Q: What surface of the target does the binder cover?

A: The target is a Harpellales protein with an Ssb-like OB fold, the fold of single-stranded DNA binding proteins. A 73-residue minibinder lies across a short helix and loops near its N-terminus and a largely hydrophobic stretch near its C-terminus. Every structure and outcome here is a model prediction, and experiments might disagree.

Q: Here is the target: MYLNKPSNRLVLISEFKPSMRGFDCEFIVLNCAIPTKLRDGGQVCKFKVSDKSGSIVLTLWGDSGEFIKPGDILRLEGAEAKLFKNTIFVTTSRYGKIKRIGENNMIFNELPFFSEVLWLTEEEHQMRQNENQPL

And the starting binder, our first incumbent: MIIFNLFSDGTIIVIPYENGKPKYAYEVKVDPNDVEKEALRIAKSIAKKLGRKLVKSEYSKDKIKQIIYKFKQ

Folding the sequences together gives this model.
């Protein structure tokens, strides 16, 4: 079996959806939160990251986030997008890779911040479709 | 402005803007052959509710198709 070199398109932050996985993306780190210790002794690090289409929260478990600093340009190979409290974030999948490929030379727009967008259920969307209010 | 992300399995992600920024996102499932038609129908319905004209602005065509509709006076 032959594998052609894939012409993989990088997915933009504005194109992420919940449960999307196995995709590649690239963004610059804008800021880092203080790591949070988990009950099982692990840790989680959260970052605000951005590309030309907007910004999102990047969440990394374990020690993969320890070397990441504002200004780093990251490439995720095998990324995953998920919901937490009805807002979207991006992370690496179990078999995904995160690479630091540069710094401070990427075009980005911090707005929109897609992790502040509320993902509606079908019921919530239908309720917003109703234009009449009870009298 | 509305961002539509169209997926080959018939999933449409709709991200309408309010006051210059997106506040909500939701999913619509349709026949995979009808994703562009349904996105246009949704965009026209919103434009009618707002009393504004619809303008298609930009898109990408790879694995994920993104269509952005804007409104003019």
């Amino acid at each position: 079996m032959y594998l052609n070199k894939p012409s993989n398109r990088l997915v933009l932050i504005s194109e992420f959806k919940p449960s999307m996985r196995g995709f590649d993306c690239e963004f610059i780190v804008l800021n880092c939160a203080i790591p949070t210790k988990l009950r099982d002794g692990g840790q989680v690090c959260k970052f605000k990251v951005s590309d030309k289409s907007g910004s999102i929260v990047l969440t990394l478990w374990g020690d993969s986030g320890e070397f990441i600093k504002p200004g780093d340009i990251l490439r995720l190979e095998g990324a995953e997008a998920k919901l937490f409290k009805n807002t979207i974030f991006v992370t690496t999948s179990r078999y995904g890779k995160i690479k630091r490929i540069g710094e401070n030379n990427m075009i980005f727009n911090e707005l929109p911040f897609f992790s502040e967008v509320l993902w509606l259920t079908e019921e919530e969307h239908q309720m917003r479709q109703n234009e009449n209010q009870p009298l | 402005m509305i961002i539509f992300n169209l997926f080959s399995d018939g999933t449409i992600i709709v991200i309408p803007y309010e006051n210059g920024k997106p506040k909500y996102a939701y999913e619509v499932k349709v026949d995979p052959n009808d994703v562009e038609k349904e996105a246009l129908r949704i965009a026209k319905s919103i434009a009618k509710k707002l009393g504004r004209k619809l303008v298609k602005s930009e898109y990408s065509k790879d694995k994920i198709k993104q269509i952005i509709y804007k409104f003019k006076q």

Would Ala25→Pro/Lys49→Arg in the binder be predicted to mature affinity?

A: No, predicted affinity erodes severely, and no reliable pose emerges. In the incumbent, Ala25 sits in a loop, resting on target Trp119 and forming backbone hydrogen bonds with target Leu118 and Leu120. Proline has no amide hydrogen to donate, so it plausibly breaks that pairing. Lys49, on the binder's helix, has no lasting contact to lose.

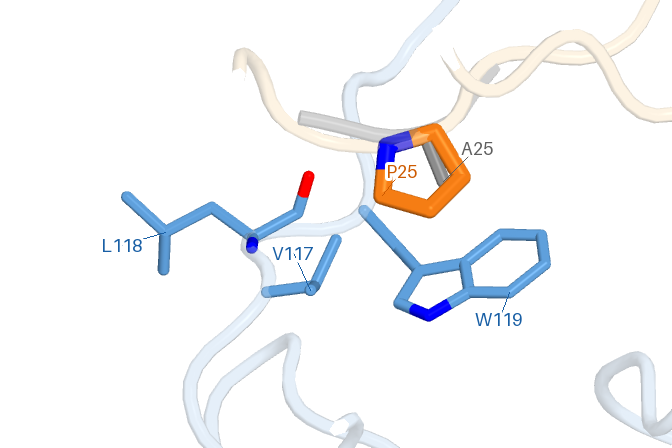
Ala25→Pro laid onto the incumbent's pose near target Val117, Leu118 and Trp119, with the old side chain gray, the new one orange and target residues blue. Only one of the repeated predictions is pictured each time, with dashes for its possible hydrogen bonds; the text follows the consensus of the predictions, so the two can differ.

Q: Assess whether Phe7→Met/Lys21→Tyr damages predicted binding.

A: It does; modelled binding suffers badly. Met7, on the first strand, still lies against target Lys17. Loop residue Lys21 only grazes target Glu116, whereas tyrosine packs against Leu111, Pro112 and Glu116 and adds hydrogen bonds there. But the binder shifts and its Asn5 loses a hydrogen bond to the backbone of target Ser14, so local gains may cost the overall fit.

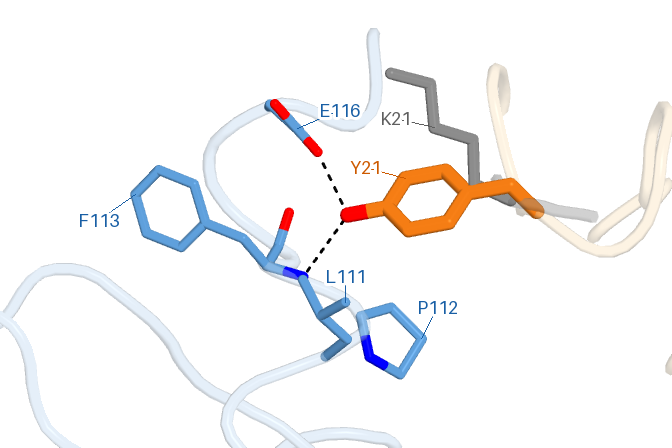
Lys21→Tyr beside target Leu111, Pro112, Phe113 and Glu116.

Q: True or false: with Phe7→Arg/Ala25→Val/Tyr26→Trp/Ile64→Val, the binder is expected to bind less well than the incumbent.

A: True, far less well, with no dependable pose predicted. Arginine puts a positive charge where Phe7 meets target Lys17, and β-branched valine may strain the backbone pairing at position 25. Tyr26 and Ile64, which lie against target His125 and Glu15 respectively, change size too, so blame cannot be assigned.

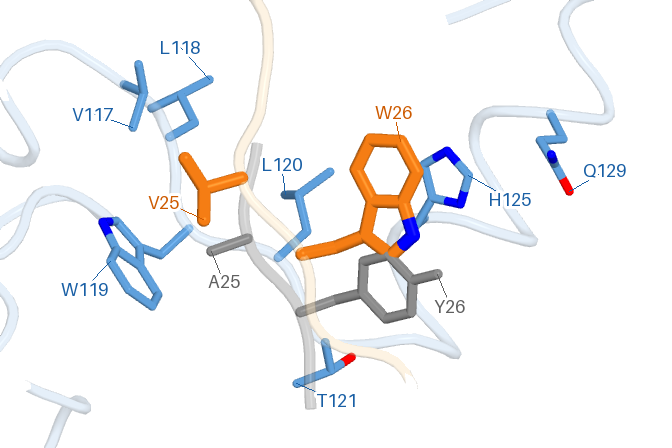
Ala25→Val and Tyr26→Trp with target Val117 through Thr121, His125 and Gln129.

Q: Does Phe7→Trp/Ala25→Ser/Tyr26→Val/Lys49→Tyr improve predicted binding?

A: No, it is predicted to bind much worse, and its placement is uncertain. Three of these substitutions alter contacts, with a larger ring by target Lys17, a hydroxyl by Trp119 and no ring by His125. Any could matter.

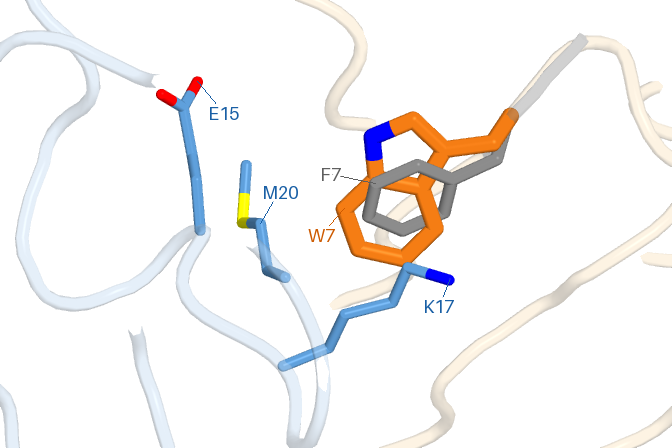
Phe7→Trp laid onto the incumbent's pose near target Glu15, Lys17 and Met20.

Q: Would Tyr24→Arg/Tyr26→Phe/Ser60→Ala/Gln66→Glu count as affinity-maturing in the predictions?

A: No, computed affinity falls steeply, again without a trustworthy pose. Loop residue Tyr24 packs against target Leu118, Leu120 and Arg128, and hydrogen-bonds to that arginine, which another arginine could repel. Gln66 hydrogen-bonds to target Ser14, and glutamate there brings negative charge near target Glu15. Both are suspects, though neither is isolated.

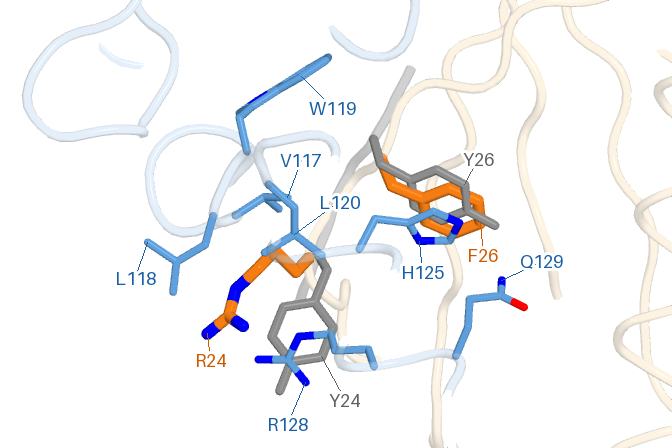
Tyr24→Arg and Tyr26→Phe laid onto the incumbent's pose near target Leu118, Leu120, His125 and Arg128.

Q: Assess whether Asn5→Tyr/Ala25→Leu harms modelled binding.

A: It does; predicted binding suffers. Leu25 keeps both backbone hydrogen bonds and touches target Val117 as well as Trp119, so a larger residue can fit. Tyr5, on the first strand, swaps the hydrogen bond to target Ser14 for packing against Ser14 and Phe114. The binder shifts, and its Pro22 and Tyr24 come away from target Pro112 and Arg128, perhaps the price of the added bulk.

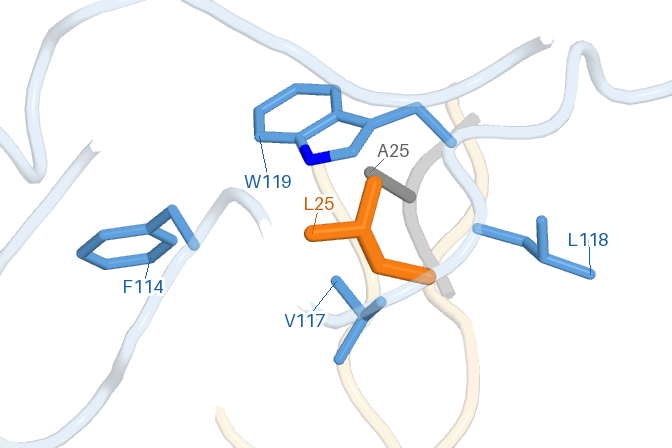
Ala25→Leu among target Phe114, Val117, Leu118 and Trp119.

Q: True or false: Asn5→Ile/Gln66→Arg leaves predicted binding below the incumbent's.

A: True, far below. Arg66, on the fifth strand, still hydrogen-bonds to target Ser14, but Ile5 only brushes that serine. Isoleucine cannot replace asparagine's side-chain hydrogen bond, which may explain part of the drop. Binder Tyr24 also leaves target Arg128.

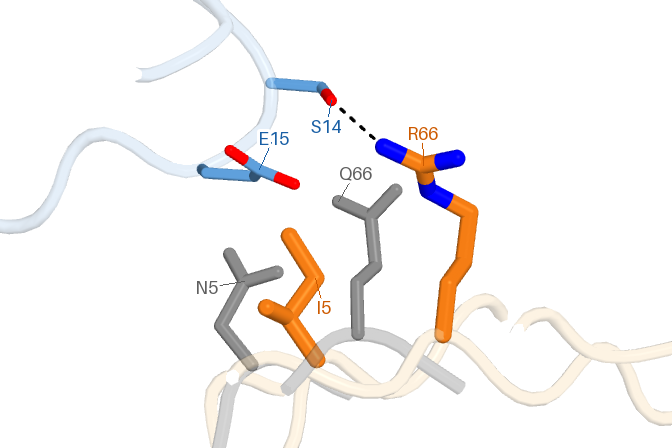
Gln66→Arg and Asn5→Ile beside target Ser14 and Glu15.

Q: Is Ile13→Tyr/Gln66→His expected to make the binder bind better?

A: No, it is expected to bind much worse. Tyr13, on the second strand, keeps isoleucine's contacts with target Lys17 and Trp119 and adds Pro18. His66 lies against target Glu15 and gives up the hydrogen bond to Ser14. The pose moves, suggesting that the extra packing does not make up for the disturbance.

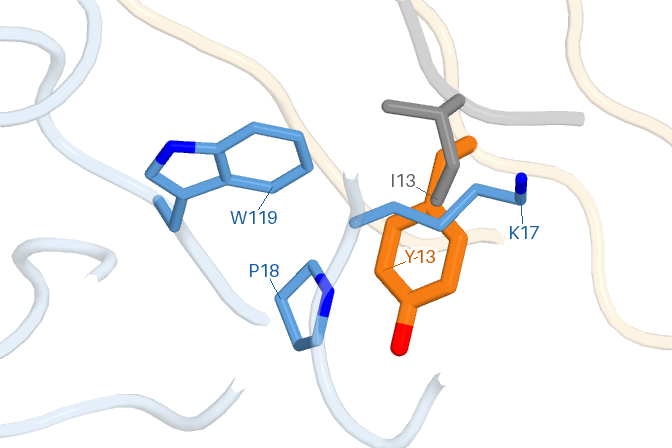
Ile13→Tyr beside target Lys17, Pro18 and Trp119.

Q: Would Lys49→Arg/Asp62→Gly mature affinity, as modelled?

A: Yes, predicted affinity matures, and this mutant becomes the incumbent. Arg49 just reaches target Gln129 and Asn132, while Gly62 gives up aspartate's salt bridge with target Arg9. Those contacts hardly explain a gain, though glycine may let its loop relax. Arg49's presence here also points to proline as the likelier problem in the first mutant.

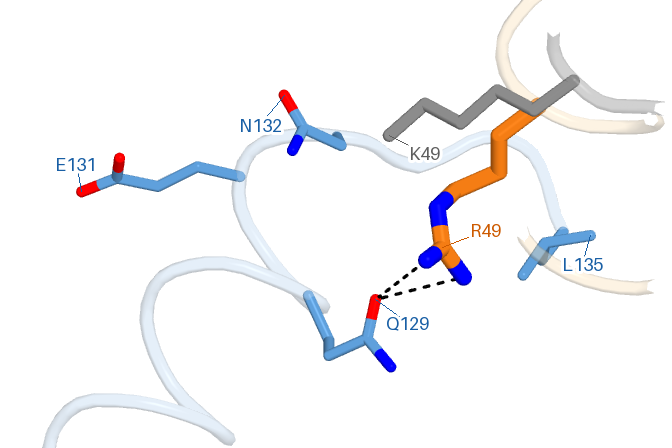
Lys49→Arg near target Gln129, Glu131, Asn132 and Leu135.

Q: Assess whether Phe7→Leu/Tyr26→Val damages computed binding.

A: It does; predicted binding drops sharply. Phe7 now spans target Lys17 and Met20, and leucine trades Met20 for Glu15. Val26, on the third strand, keeps touching target His125 and adds Leu120. However, the binder shifts and its Lys23 loses a backbone hydrogen bond to target Leu118. The two rings may help hold the pairing in place.

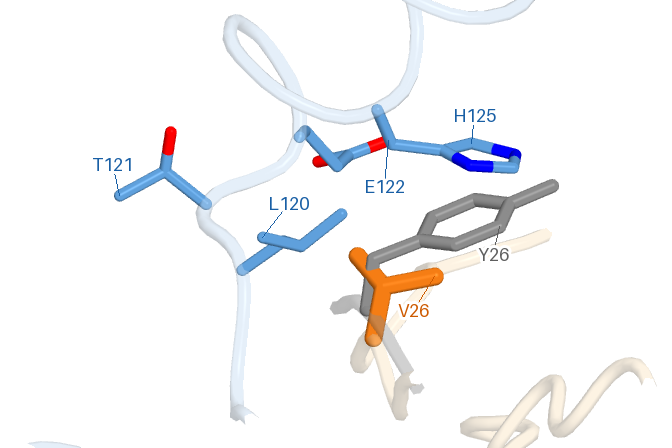
Tyr26→Val near target Leu120, Thr121, Glu122 and His125.

Q: True or false: with Glu27→Leu/Lys63→Arg, the binder is predicted to fall short of the incumbent.

A: True, it is predicted to bind far less well. Leu27, on the third strand, loses glutamate's faint contact with target Glu122, and Arg63, in a loop, comes just within reach of target Arg9. Like charges could repel there, but such small contact changes leave the large loss unexplained.

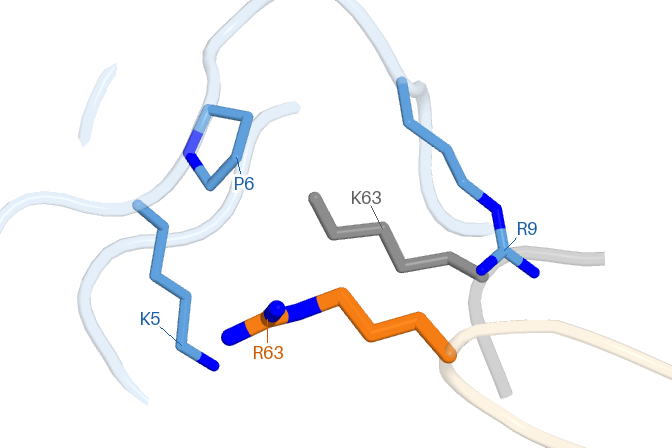
Lys63→Arg near target Lys5, Pro6 and Arg9, with the old binder laid onto the new pose.

Q: Does Tyr26→Ile/Gly62→Pro raise modelled affinity?

A: No, modelled binding is worse. Ile26 stays against target His125 and Pro62 gains contact with target Arg9, but the pose moves. Losing the aromatic ring or stiffening the glycine loop could each be responsible.

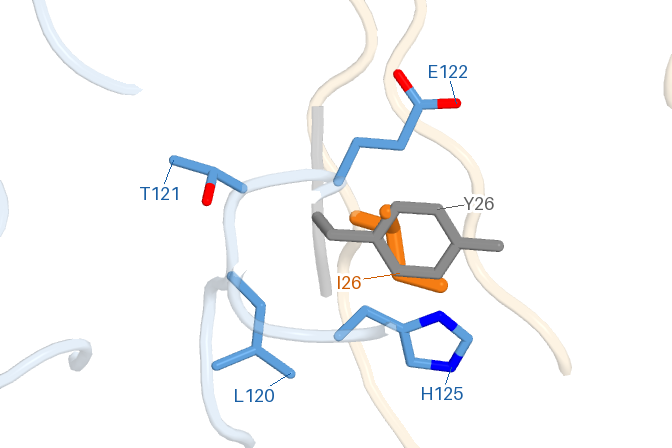
Tyr26→Ile near target Leu120, Thr121, Glu122 and His125.

Q: Would Lys21→Leu/Val55→Thr be considered affinity-maturing by the predictions?

A: Yes, computed affinity improves, and both substitutions carry forward. Leu21 exchanges lysine's glancing contact with target Glu116 for packing against Pro112, which binder Tyr17 now joins. A compact hydrophobic side chain plausibly suits the proline ring, without the shift seen in the Tyr21 mutant. Position 55, on the fourth strand, stays off the target, though an indirect contribution is possible.

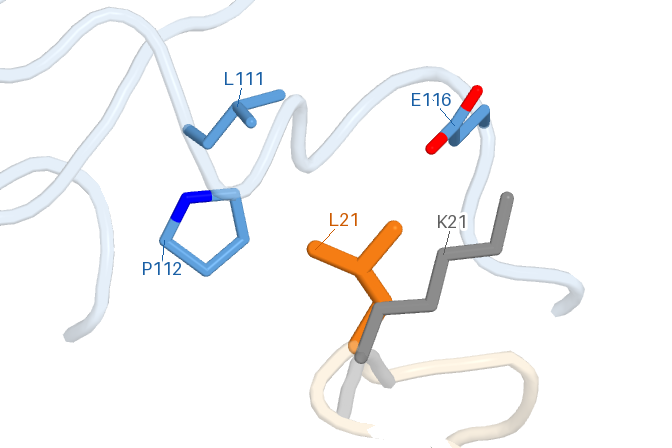
Lys21→Leu beside target Leu111, Pro112 and Glu116.

Q: Assess whether Ile13→Thr/Tyr24→Phe/Glu27→Met/Lys61→Arg hurts predicted binding.

A: It doesn't; predicted binding improves, giving a new incumbent. Where Glu27 has no steady contact, methionine lies across target Lys17, Pro18 and Trp119. The smaller Thr13 retains Lys17 and Trp119, perhaps leaving room for it. Phe24 keeps target Leu120 and Arg128 and trades Leu118 for Leu135, while Arg61 only skims target Leu12 and Lys52. Better hydrophobic packing is a reasonable inference, but the four share the credit.

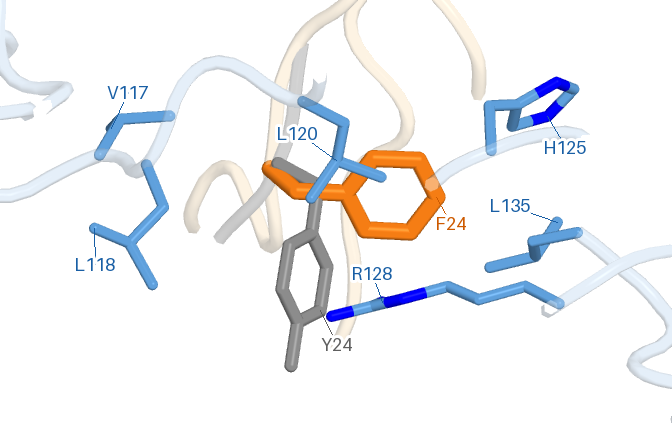
Tyr24→Phe among target Val117, Leu118, Leu120, His125, Arg128 and Leu135.

Q: True or false: Phe7→Trp/Pro22→Phe is expected to weaken binding relative to the incumbent.

A: True, expected binding is weaker. Trp7 touches the same target residues as phenylalanine, Lys17 and Met20. Phe22 abandons the proline's seat on target Pro112 and Val117 for Leu135. The binder shifts and its Leu21 also leaves Pro112, suggesting that Pro22 helps shape this loop to the surface.

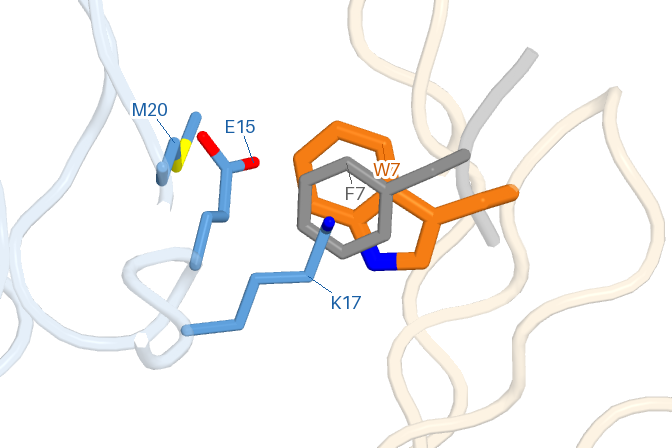
Phe7→Trp beside target Glu15, Lys17 and Met20.

Q: Does Phe24→Tyr/Tyr26→Val make predicted binding go up?

A: No, it is predicted to go down a long way. Tyr24 leaves target Leu120, Arg128 and Leu135 to hydrogen-bond with His125. Val26 touches His125 and Glu122 but cannot make the hydrogen bond that Tyr26 now offers His125. Binder Asn5 also loses its bond to target Ser14. Earlier incumbents tolerate Tyr24, so valine seems the stronger suspect.

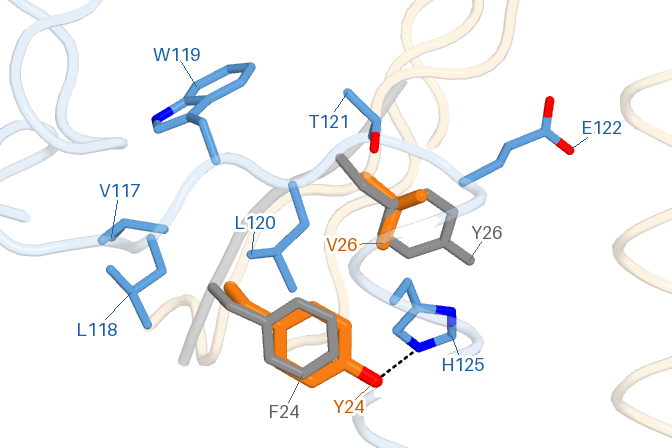
Phe24→Tyr and Tyr26→Val with target Val117 through Glu122 and His125.

Q: Would Asn5→Thr/Pro22→Tyr/Ala25→Phe/Arg61→Gln be a predicted affinity-maturing change?

A: No, predicted affinity erodes greatly, and no convincing pose remains. Threonine may be too short for Asn5's bond to target Ser14, while the new rings at 22 and 25 could crowd target Val117 and Trp119. Arg61 has little contact to lose. The effects cannot be separated.

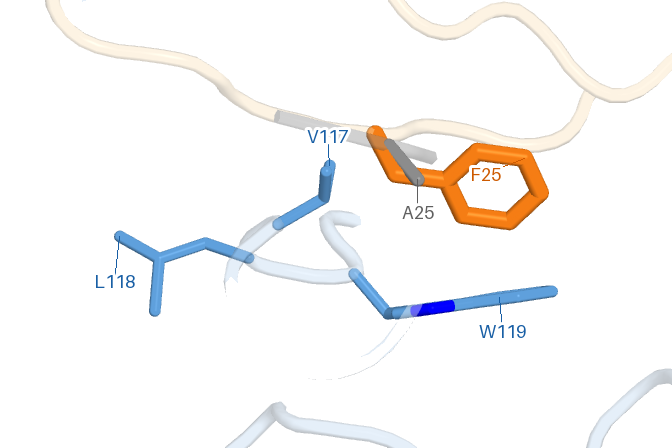
Ala25→Phe beside target Val117, Leu118 and Trp119.

Q: Which design comes out best overall?

A: The one carrying Ile13→Thr/Lys21→Leu/Tyr24→Phe/Glu27→Met/Lys49→Arg/Val55→Thr/Lys61→Arg/Asp62→Gly. It is predicted to bind far better than the start, with a confidently modelled interface.

Its sequence is: MIIFNLFSDGTITVIPYENGLPKFAYMVKVDPNDVEKEALRIAKSIAKRLGRKLTKSEYSRGKIKQIIYKFKQ

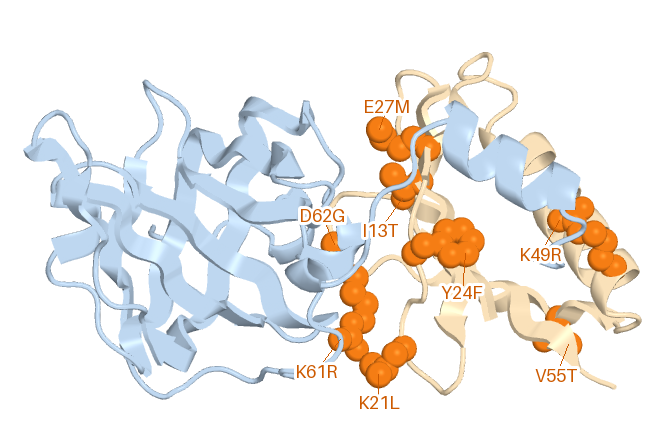
The whole final complex, with the target pale blue, the binder pale orange and side chains that differ from the start as orange spheres.

Q: What does this target want from a binder?

A: The predictions favor backbone pairing with target Leu118 and Leu120, supplied by Ala25, with hydrophobic packing around it. Binder Leu21 and Pro22 cover target Pro112, Phe24 meets Leu120, Arg128 and Leu135, and Tyr26 offers His125 both a ring and a hydrogen bond. Binder Phe7, Thr13 and Met27 gather around target Lys17, with Phe7 reaching Met20 and the other two reaching Trp119.

At the edges, they favor polar contacts. Neutral amides at binder Asn5 and Gln66 hydrogen-bond to target Ser14, the backbone of the Gly62 loop bonds to target Glu15, and Arg49 bonds to target Gln129 and the backbone of Gln133 and Pro134.

They argue against replacing Ala25, especially with proline, and against giving up Phe7, Tyr26, Pro22 or the two amides. Every mutant altering those positions fares worse, although each carries other substitutions too. Added bulk deserves particular caution, since it often gains a local contact while displacing the binder.